The target is septation protein SpoVG from an unclassified Rhizobium.

Target sequence: MKVIHIQRVPAQPGKAIRALACFDLEFSADVRMFGLKLMAAPDGRRIVYAPSANGGRRLATFSPELSATIADIANSELERAKNSHGSNPRL

Starting antibody Fv, numbered sequentially along each chain: VH: EVQLQQSGAELVKPGASVKISCKASGYTFTKYFMNWVKQSRGKSLEWIGYIDPENGNTNYNQRFKGKATLTVDKSSSTAYIQLNSLTSEDSAVYYCARTLSKRYYAMLYWGQGTSVTVSS VL: DIVMTQTTSSLSASLGDRVTISCRASQDVFDFLNWYQQKPDGTVKLLLYYAFALASGVPSRFSGSGSGTDYSLTISNLEPEDIATYYCQQDFSGLQTFGGGTKLEIK

Predicted complex (target, then binder):
Amino acid sequence: MKVIHIQRVPAQPGKAIRALACFDLEFSADVRMFGLKLMAAPDGRRIVYAPSANGGRRLATFSPELSATIADIANSELERAKNSHGSNPRL
Amino acid sequence: EVQLQQSGAELVKPGASVKISCKASGYTFTKYFMNWVKQSRGKSLEWIGYIDPENGNTNYNQRFKGKATLTVDKSSSTAYIQLNSLTSEDSAVYYCARTLSKRYYAMLYWGQGTSVTVSS
Amino acid sequence: DIVMTQTTSSLSASLGDRVTISCRASQDVFDFLNWYQQKPDGTVKLLLYYAFALASGVPSRFSGSGSGTDYSLTISNLEPEDIATYYCQQDFSGLQTFGGGTKLEIK
Repeated sequence: MKVIHIQRVPAQPGKAIRALACFDLEFSADVRMFGLKLMAAPDGRRIVYAPSANGGRRLATFSPELSATIADIANSELERAKNSHGSNPRL
Repeated sequence: EVQLQQSGAELVKPGASVKISCKASGYTFTKYFMNWVKQSRGKSLEWIGYIDPENGNTNYNQRFKGKATLTVDKSSSTAYIQLNSLTSEDSAVYYCARTLSKRYYAMLYWGQGTSVTVSS
Repeated sequence: DIVMTQTTSSLSASLGDRVTISCRASQDVFDFLNWYQQKPDGTVKLLLYYAFALASGVPSRFSGSGSGTDYSLTISNLEPEDIATYYCQQDFSGLQTFGGGTKLEIK
């Protein structure tokens, strides 16, 4: 399971929860999912948000264990992107 | 088998302090947060706070800062809550409850509860 | 603080009924919503966490639904042991709050 594409979202001060990145995910050779979000909870936990349709309907749900795994993979990829000398941290 | 065994009921006078114990067994004590929850008679559950037994770090409901102090003893796998300056408003059942994990704070295992009665 | 509201404080139903208990959060909790059962003797049991996930040993007749601020617990085939008070609770902020509870009685 790996990140195909990840794009940092600029910080949004004053929000209880913040989007950190949007990303696309290859679950396996047979399954890809697009438009996931990596979120930061107020206590610093990283959470993953599945894609939503127009009108807010959730298009997928994950088991708690899979959700945690996806969040860890996405967070690790975001840290790699920071360390690759991408010179535009809006941080 | 995971078990949380709490100390017995307390009958105390206003202005006193009480310390309730919660002895954990059947799991690695430092791998999960321990919560404390208050329930007054006929009322809802009310979250007091949690403690991380690994390092002693706490997170309190603001309403209980100054009232409650959470501690642990790692060598005995025991969590404690101390309640200070007791009033009749503190009369309740107090539960300890262990999280499901450090990512999902749902309270999976609960102690049996400890009744505290503050009477004149 | 995130306020959790269970508008229905008491509910009566017949054995075998499908029962839905509602919970509203004052802001989005991003599926960090849990459901608990408290029996009349005071024992508390986790039913659901992360809005949809059954805790170990919980019968499949319990299910969760909702997103954002509006969540529900459904019991699809009411059994006598389901006499209890049901609480929702959010844990997304680290500052956790419970709903007021919904007491379920069987006619």

All structures and outcomes here are predictions from a structural model, unverified by measurement.

## Mutant 1: light 32 and 91

In the starting design, our first template, light F32 (CDR-L1) rests against target I47, and light D91 (CDR-L3) makes a backbone hydrogen bond to target R45. Can light F32L/D91E be regarded as beneficial for engaging the target?

Prediction: Yes, it is beneficial, and this mutant becomes the template.

Leucine keeps the I47 contact. Glutamate keeps the hydrogen bond and adds a salt bridge to R45, probably because it reaches farther than aspartate. Light Y49 and A53 and heavy R103 also gain contacts. Either mutation could be responsible.

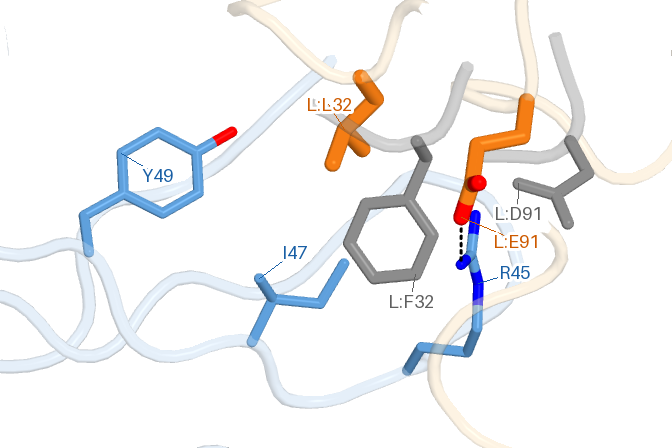
Light F32L/D91E near target R45, I47 and Y49, with old side chains gray, new ones orange and target residues blue. These views use one predicted model apiece and draw its polar contacts as dashes; the discussion ignores those that don't recur across predictions.

## Mutant 2: heavy 103 and light 52

Heavy R103 (CDR-H3) hydrogen-bonds with target R45 and R46, touches A71 and pairs with D72. Light F52 (CDR-L2) lies against target R58. Gain, loss or no change from heavy R103G/light F52T?

Prediction: A large loss. The template stays.

The model finds no reliable placement for the antibody. Shrinking two large side chains likely removes too much contact, and glycine may also loosen the loop.

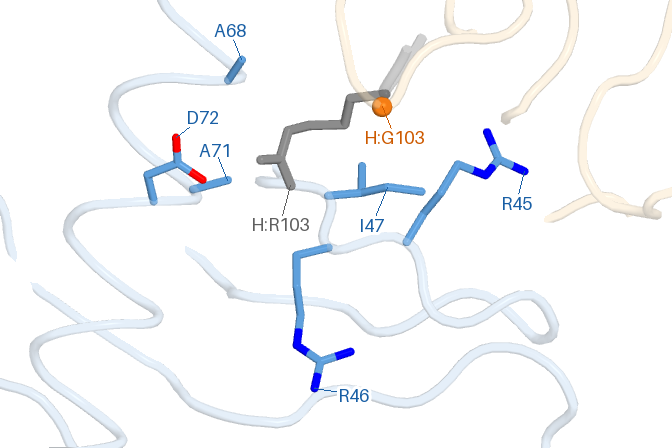
Heavy R103G near target R45, R46, A71 and D72.

## Mutant 3: light 31 and 32

In CDR-L1, light D31 forms a salt bridge with target R58, while light L32 touches target I47. Does light D31N/L32F hurt or help binding?

Prediction: It hurts, so neither mutation is kept.

Phenylalanine still meets I47, but asparagine finds no lasting partner, and contacts with target A71 and T61 disappear. The missing negative charge is a plausible cause, though the bulkier ring may contribute.

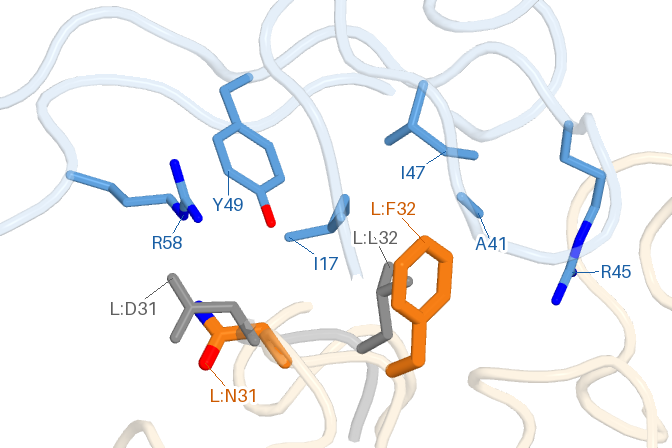
Light D31N/L32F near target I47, Y49 and R58.

## Mutant 4: heavy 103 and light 50

Heavy R103 bridges target R45 and R46, on a strand, to A71 and D72, on a helix. Light Y50 (CDR-L2) has no stable contact. Does heavy R103H/light Y50L disrupt association with the target?

Prediction: No, association is promoted, and this is the new template.

Histidine gives up the D72 salt bridge but retains both hydrogen bonds and settles against R46. Leucine only grazes target I47, V48 and Y49, while light Y49 gains hydrogen bonds to target S63 and S67. The smaller side chains may let the antibody seat more closely.

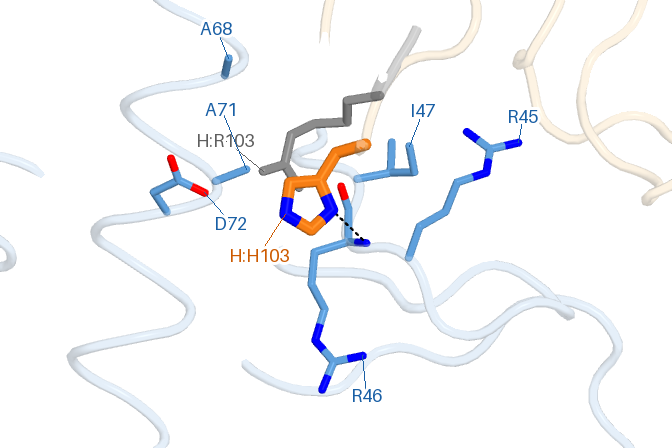
Heavy R103H near target R45, R46, A71 and D72.

## Mutant 5: heavy 105

Heavy Y105 (CDR-H3) hydrogen-bonds to target D43 and leans on R45. Is heavy Y105I beneficial for engaging the target?

Prediction: Yes, and it joins the template.

Isoleucine loses the D43 bond but still leans on R45, and light F92 gains a backbone hydrogen bond to that arginine. A compact nonpolar group seems to suit the arginine's hydrocarbon stem better than a ring does.

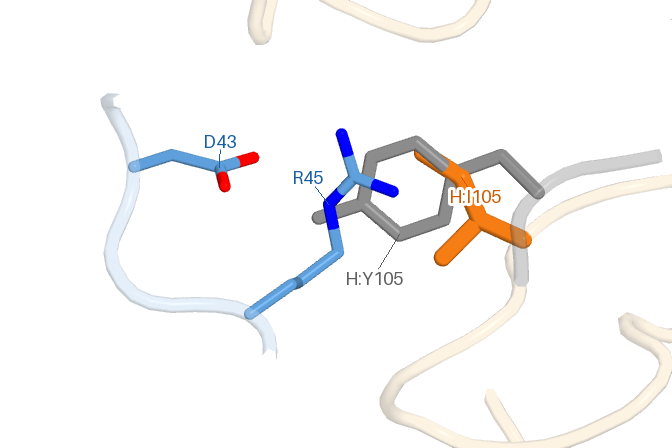
Heavy Y105I near target D43 and R45.

## Mutant 6: light 31

Light D31 still pairs with target R58. Gain, loss or no change from light D31G?

Prediction: A large loss. Aspartate stays.

Glycine makes no persistent contact. Since asparagine also lost the pairing, the charge probably matters, and glycine's flexibility may add to the cost.

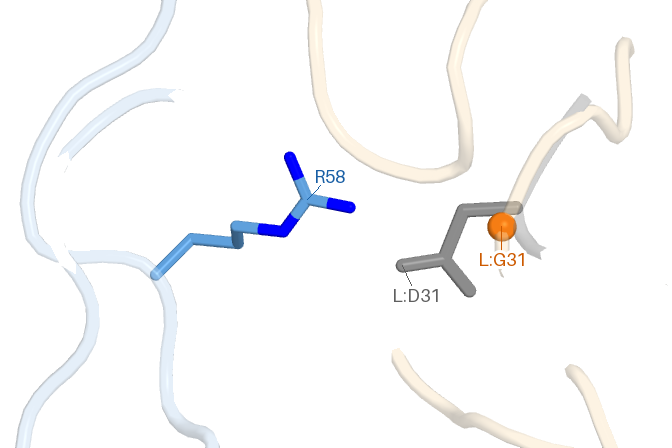
Light D31G near target R58.

## Mutant 7: light 49 and 94

Light Y49, a framework residue, hydrogen-bonds to the backbone of target F62 and S63 and to S67, and lies against P64. Light G94 (CDR-L3) just brushes target D43. Does light Y49K/G94N hurt or help binding?

Prediction: It hurts badly, and the template is unchanged.

Asparagine now touches D43, but lysine retains only the P64 contact, and light L50 and A53 lose their partners. A flexible, charged chain probably cannot replace tyrosine's ring and hydroxyl, although G94N may share the blame.

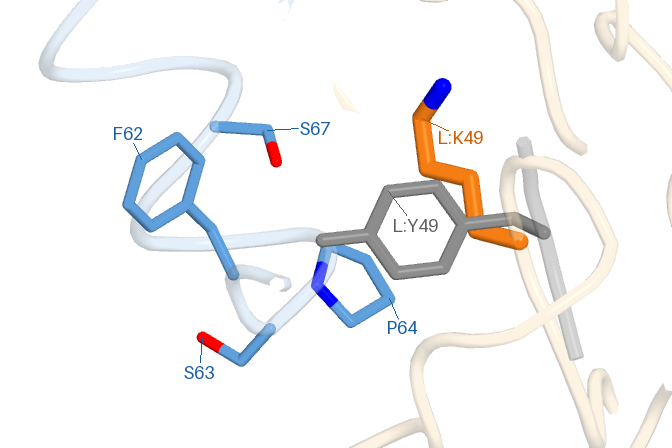
Light Y49K near target F62, S63, P64 and S67.

## Mutant 8: light 55 and 56

Light A55 and S56 (CDR-L2) skim target P64 at the start of the helix, with light S56 also near target S63. Does light A55S/S56N disrupt association?

Prediction: No, association is promoted. Both mutations enter the template.

Light S55 remains peripheral, whereas light N56 rests on P64 and hydrogen-bonds to target E65. Heavy L108 also reaches P64. The longer amide likely suits this site by both covering the proline and offering glutamate a donor, though its effect is not isolated.

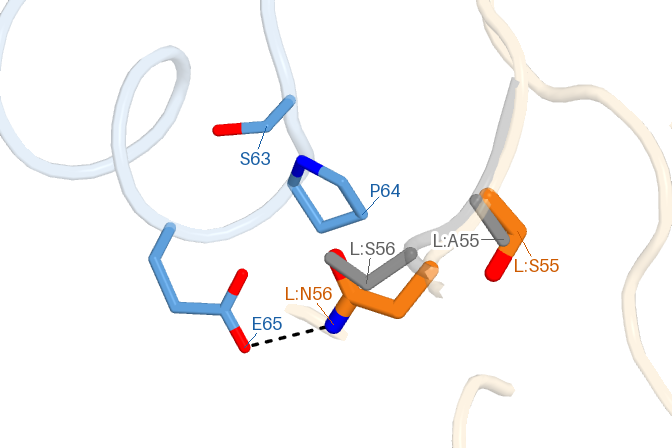
Light A55S/S56N near target S63, P64 and E65.

## Mutant 9: heavy 100 and light 56

Heavy L100 (CDR-H3) and light N56 both touch target P64, and N56 bonds to target E65. Can heavy L100T/light N56Q be regarded as beneficial for engagement?

Prediction: No, it is detrimental, and the template holds.

Threonine still touches P64, but glutamine hardly does and misses E65. Heavy H103 also loses its bond to target R45. Glutamine may be too long, and threonine may cover the proline less well than leucine.

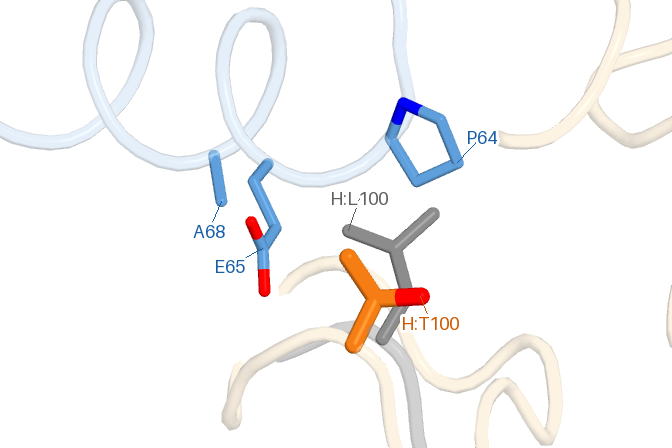
Heavy L100T near target P64, E65 and A68.

## Mutant 10: heavy 105 and light 56

Heavy I105 lies along target R45, and light N56 engages target P64 and E65. Gain, loss or no change from restoring the original residues with heavy I105Y/light N56S?

Prediction: Loss. Neither reversion is kept.

Tyrosine regains the bond to target D43, and serine bonds to E65. However, serine no longer covers P64, and light L50 slips off target I47. Close nonpolar contact apparently counts for more here than an extra hydrogen bond.

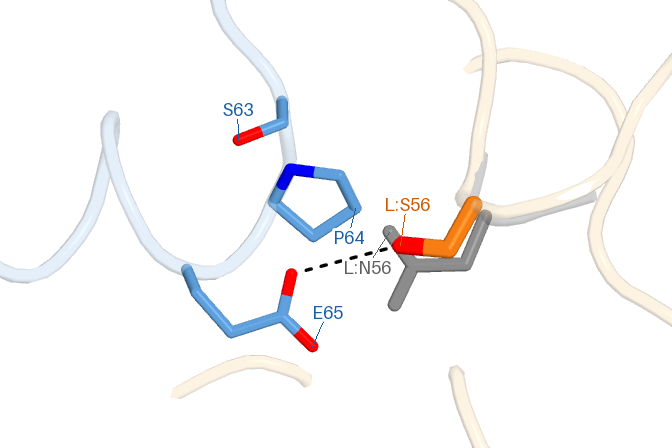
Light N56S near target S63, P64 and E65.

## Mutant 11: light 50 and 56

Light L50 sits against target I47, with light N56 again at target P64 and E65. Does light L50Y/N56S hurt or help binding?

Prediction: It hurts greatly, so the template stays.

Tyrosine still meets I47, but serine loses E65 and only skims P64. Heavy L108 and light Y49 and F52 also shed contacts. The fall exceeds that of the previous mutant, which shared N56S, suggesting that a bulky ring fits poorly at light 50.

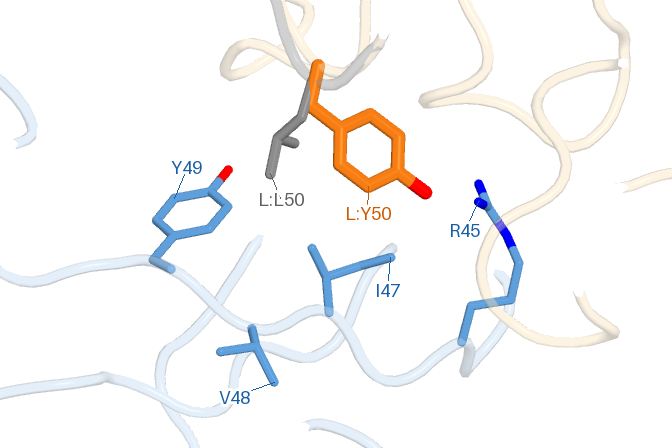
Light L50Y near target I47, V48 and Y49.

## Mutant 12: heavy 102 and light 30

Heavy K102 (CDR-H3) has only a glancing contact with target R45. Light F30 (CDR-L1) covers target A16 and I17 and makes a backbone hydrogen bond to target Y49. Does heavy K102E/light F30I disrupt association?

Prediction: Yes, severely. The template is retained.

No dependable complex emerges, so contacts cannot explain the result. Losing the aromatic surface, reversing a charge in CDR-H3, or both could be the cause.

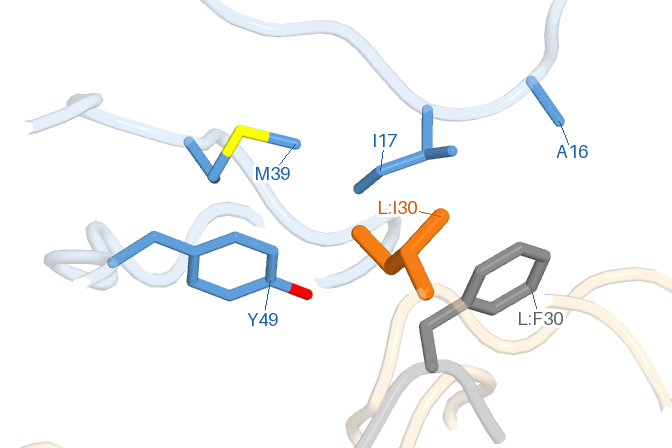
Light F30I near target A16, I17, M39 and Y49.

## Mutant 13: heavy 103

Heavy H103 hydrogen-bonds with target R45 and R46 and rests against R46. Is heavy H103R beneficial for engaging the target?

Prediction: No, it is detrimental, and histidine stays.

Arginine restores the salt bridge to target D72 and touches A71 and N75. Yet the bond to the R46 backbone goes, as does light L50's contact with target I47. This lone mutation suggests that fitting the strand matters more than reaching the acid on the helix.

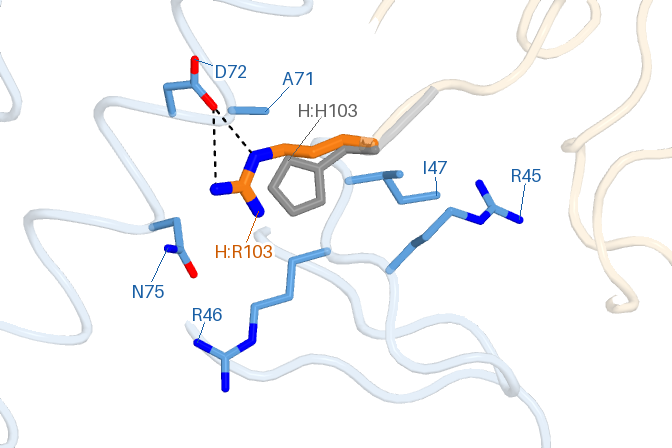
Heavy H103R near target R45, R46, A71, D72 and N75.

## Mutant 14: heavy 104 and light 30

Heavy Y104 (CDR-H3) spans target I47, S67 and A68 and hydrogen-bonds to the V48 backbone. Light F30 covers target A16 and I17. Gain, loss or no change from heavy Y104T/light F30V?

Prediction: Loss. The template is unchanged.

Threonine scarcely reaches I47. Valine keeps I17 and the backbone bond to target Y49 but gives up A16. Neighbors pick up some contacts, but the short, branched side chains probably cannot fill the space the rings occupied.

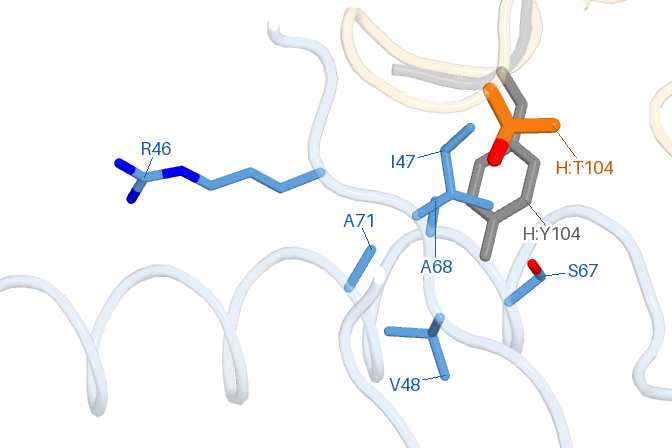
Heavy Y104T near target I47, V48, S67 and A68.

## Mutant 15: light 32 and 56

Light L32 touches target I47, and light N56 holds target P64 and E65. Does light L32Y/N56G hurt or help binding?

Prediction: It hurts severely, and neither mutation is kept.

The model cannot settle on a bound arrangement. Tyrosine may crowd the strand, and glycine has no side chain to offer the helix, but the two effects cannot be separated.

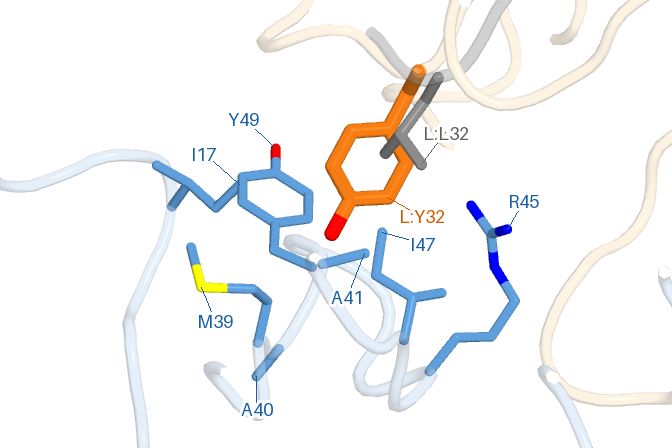
Light L32Y near target I17, R45, I47 and Y49.

## What the predictions favor

The best design is mutant 8, carrying heavy R103H/Y105I and light F32L/Y50L/A55S/S56N/D91E. It is predicted to bind far better than the start, with a confidently modelled interface.

Final sequence: VH: EVQLQQSGAELVKPGASVKISCKASGYTFTKYFMNWVKQSRGKSLEWIGYIDPENGNTNYNQRFKGKATLTVDKSSSTAYIQLNSLTSEDSAVYYCARTLSKHYIAMLYWGQGTSVTVSS VL: DIVMTQTTSSLSASLGDRVTISCRASQDVFDLLNWYQQKPDGTVKLLLYLAFALSNGVPSRFSGSGSGTDYSLTISNLEPEDIATYYCQQEFSGLQTFGGGTKLEIK

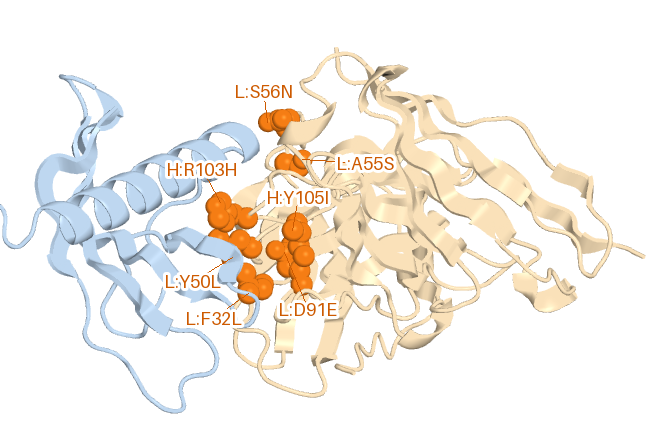
The final complex, with the target pale blue, the antibody pale orange and side chains that differ from the start as orange spheres.

Along the target's strand, the predictions favor glutamate at light 91 and isoleucine at heavy 105 for R45, compact histidine at heavy 103 for R46, and leucines at light 32 and 50 for I47. Tyrosine at heavy 104 links this strand to the helix.

Around target P64, they favor leucines at heavy 100 and 108, tyrosine at light 49 for its ring and hydrogen bonds, and asparagine at light 56, which also reaches target E65. On the target's loops, they favor a negative charge at light 31 for R58, and phenylalanines at light 30 and 92 over A16, I17 and P42.

Many of these preferences rest on paired mutations, so their individual weights are uncertain. Overall, the predictions argue against glycine at contact positions, rings at light 32 and 50, trimming the aromatics at heavy 104 and light 30 and 49, and reaching for target D43 or D72 at the expense of a close fit.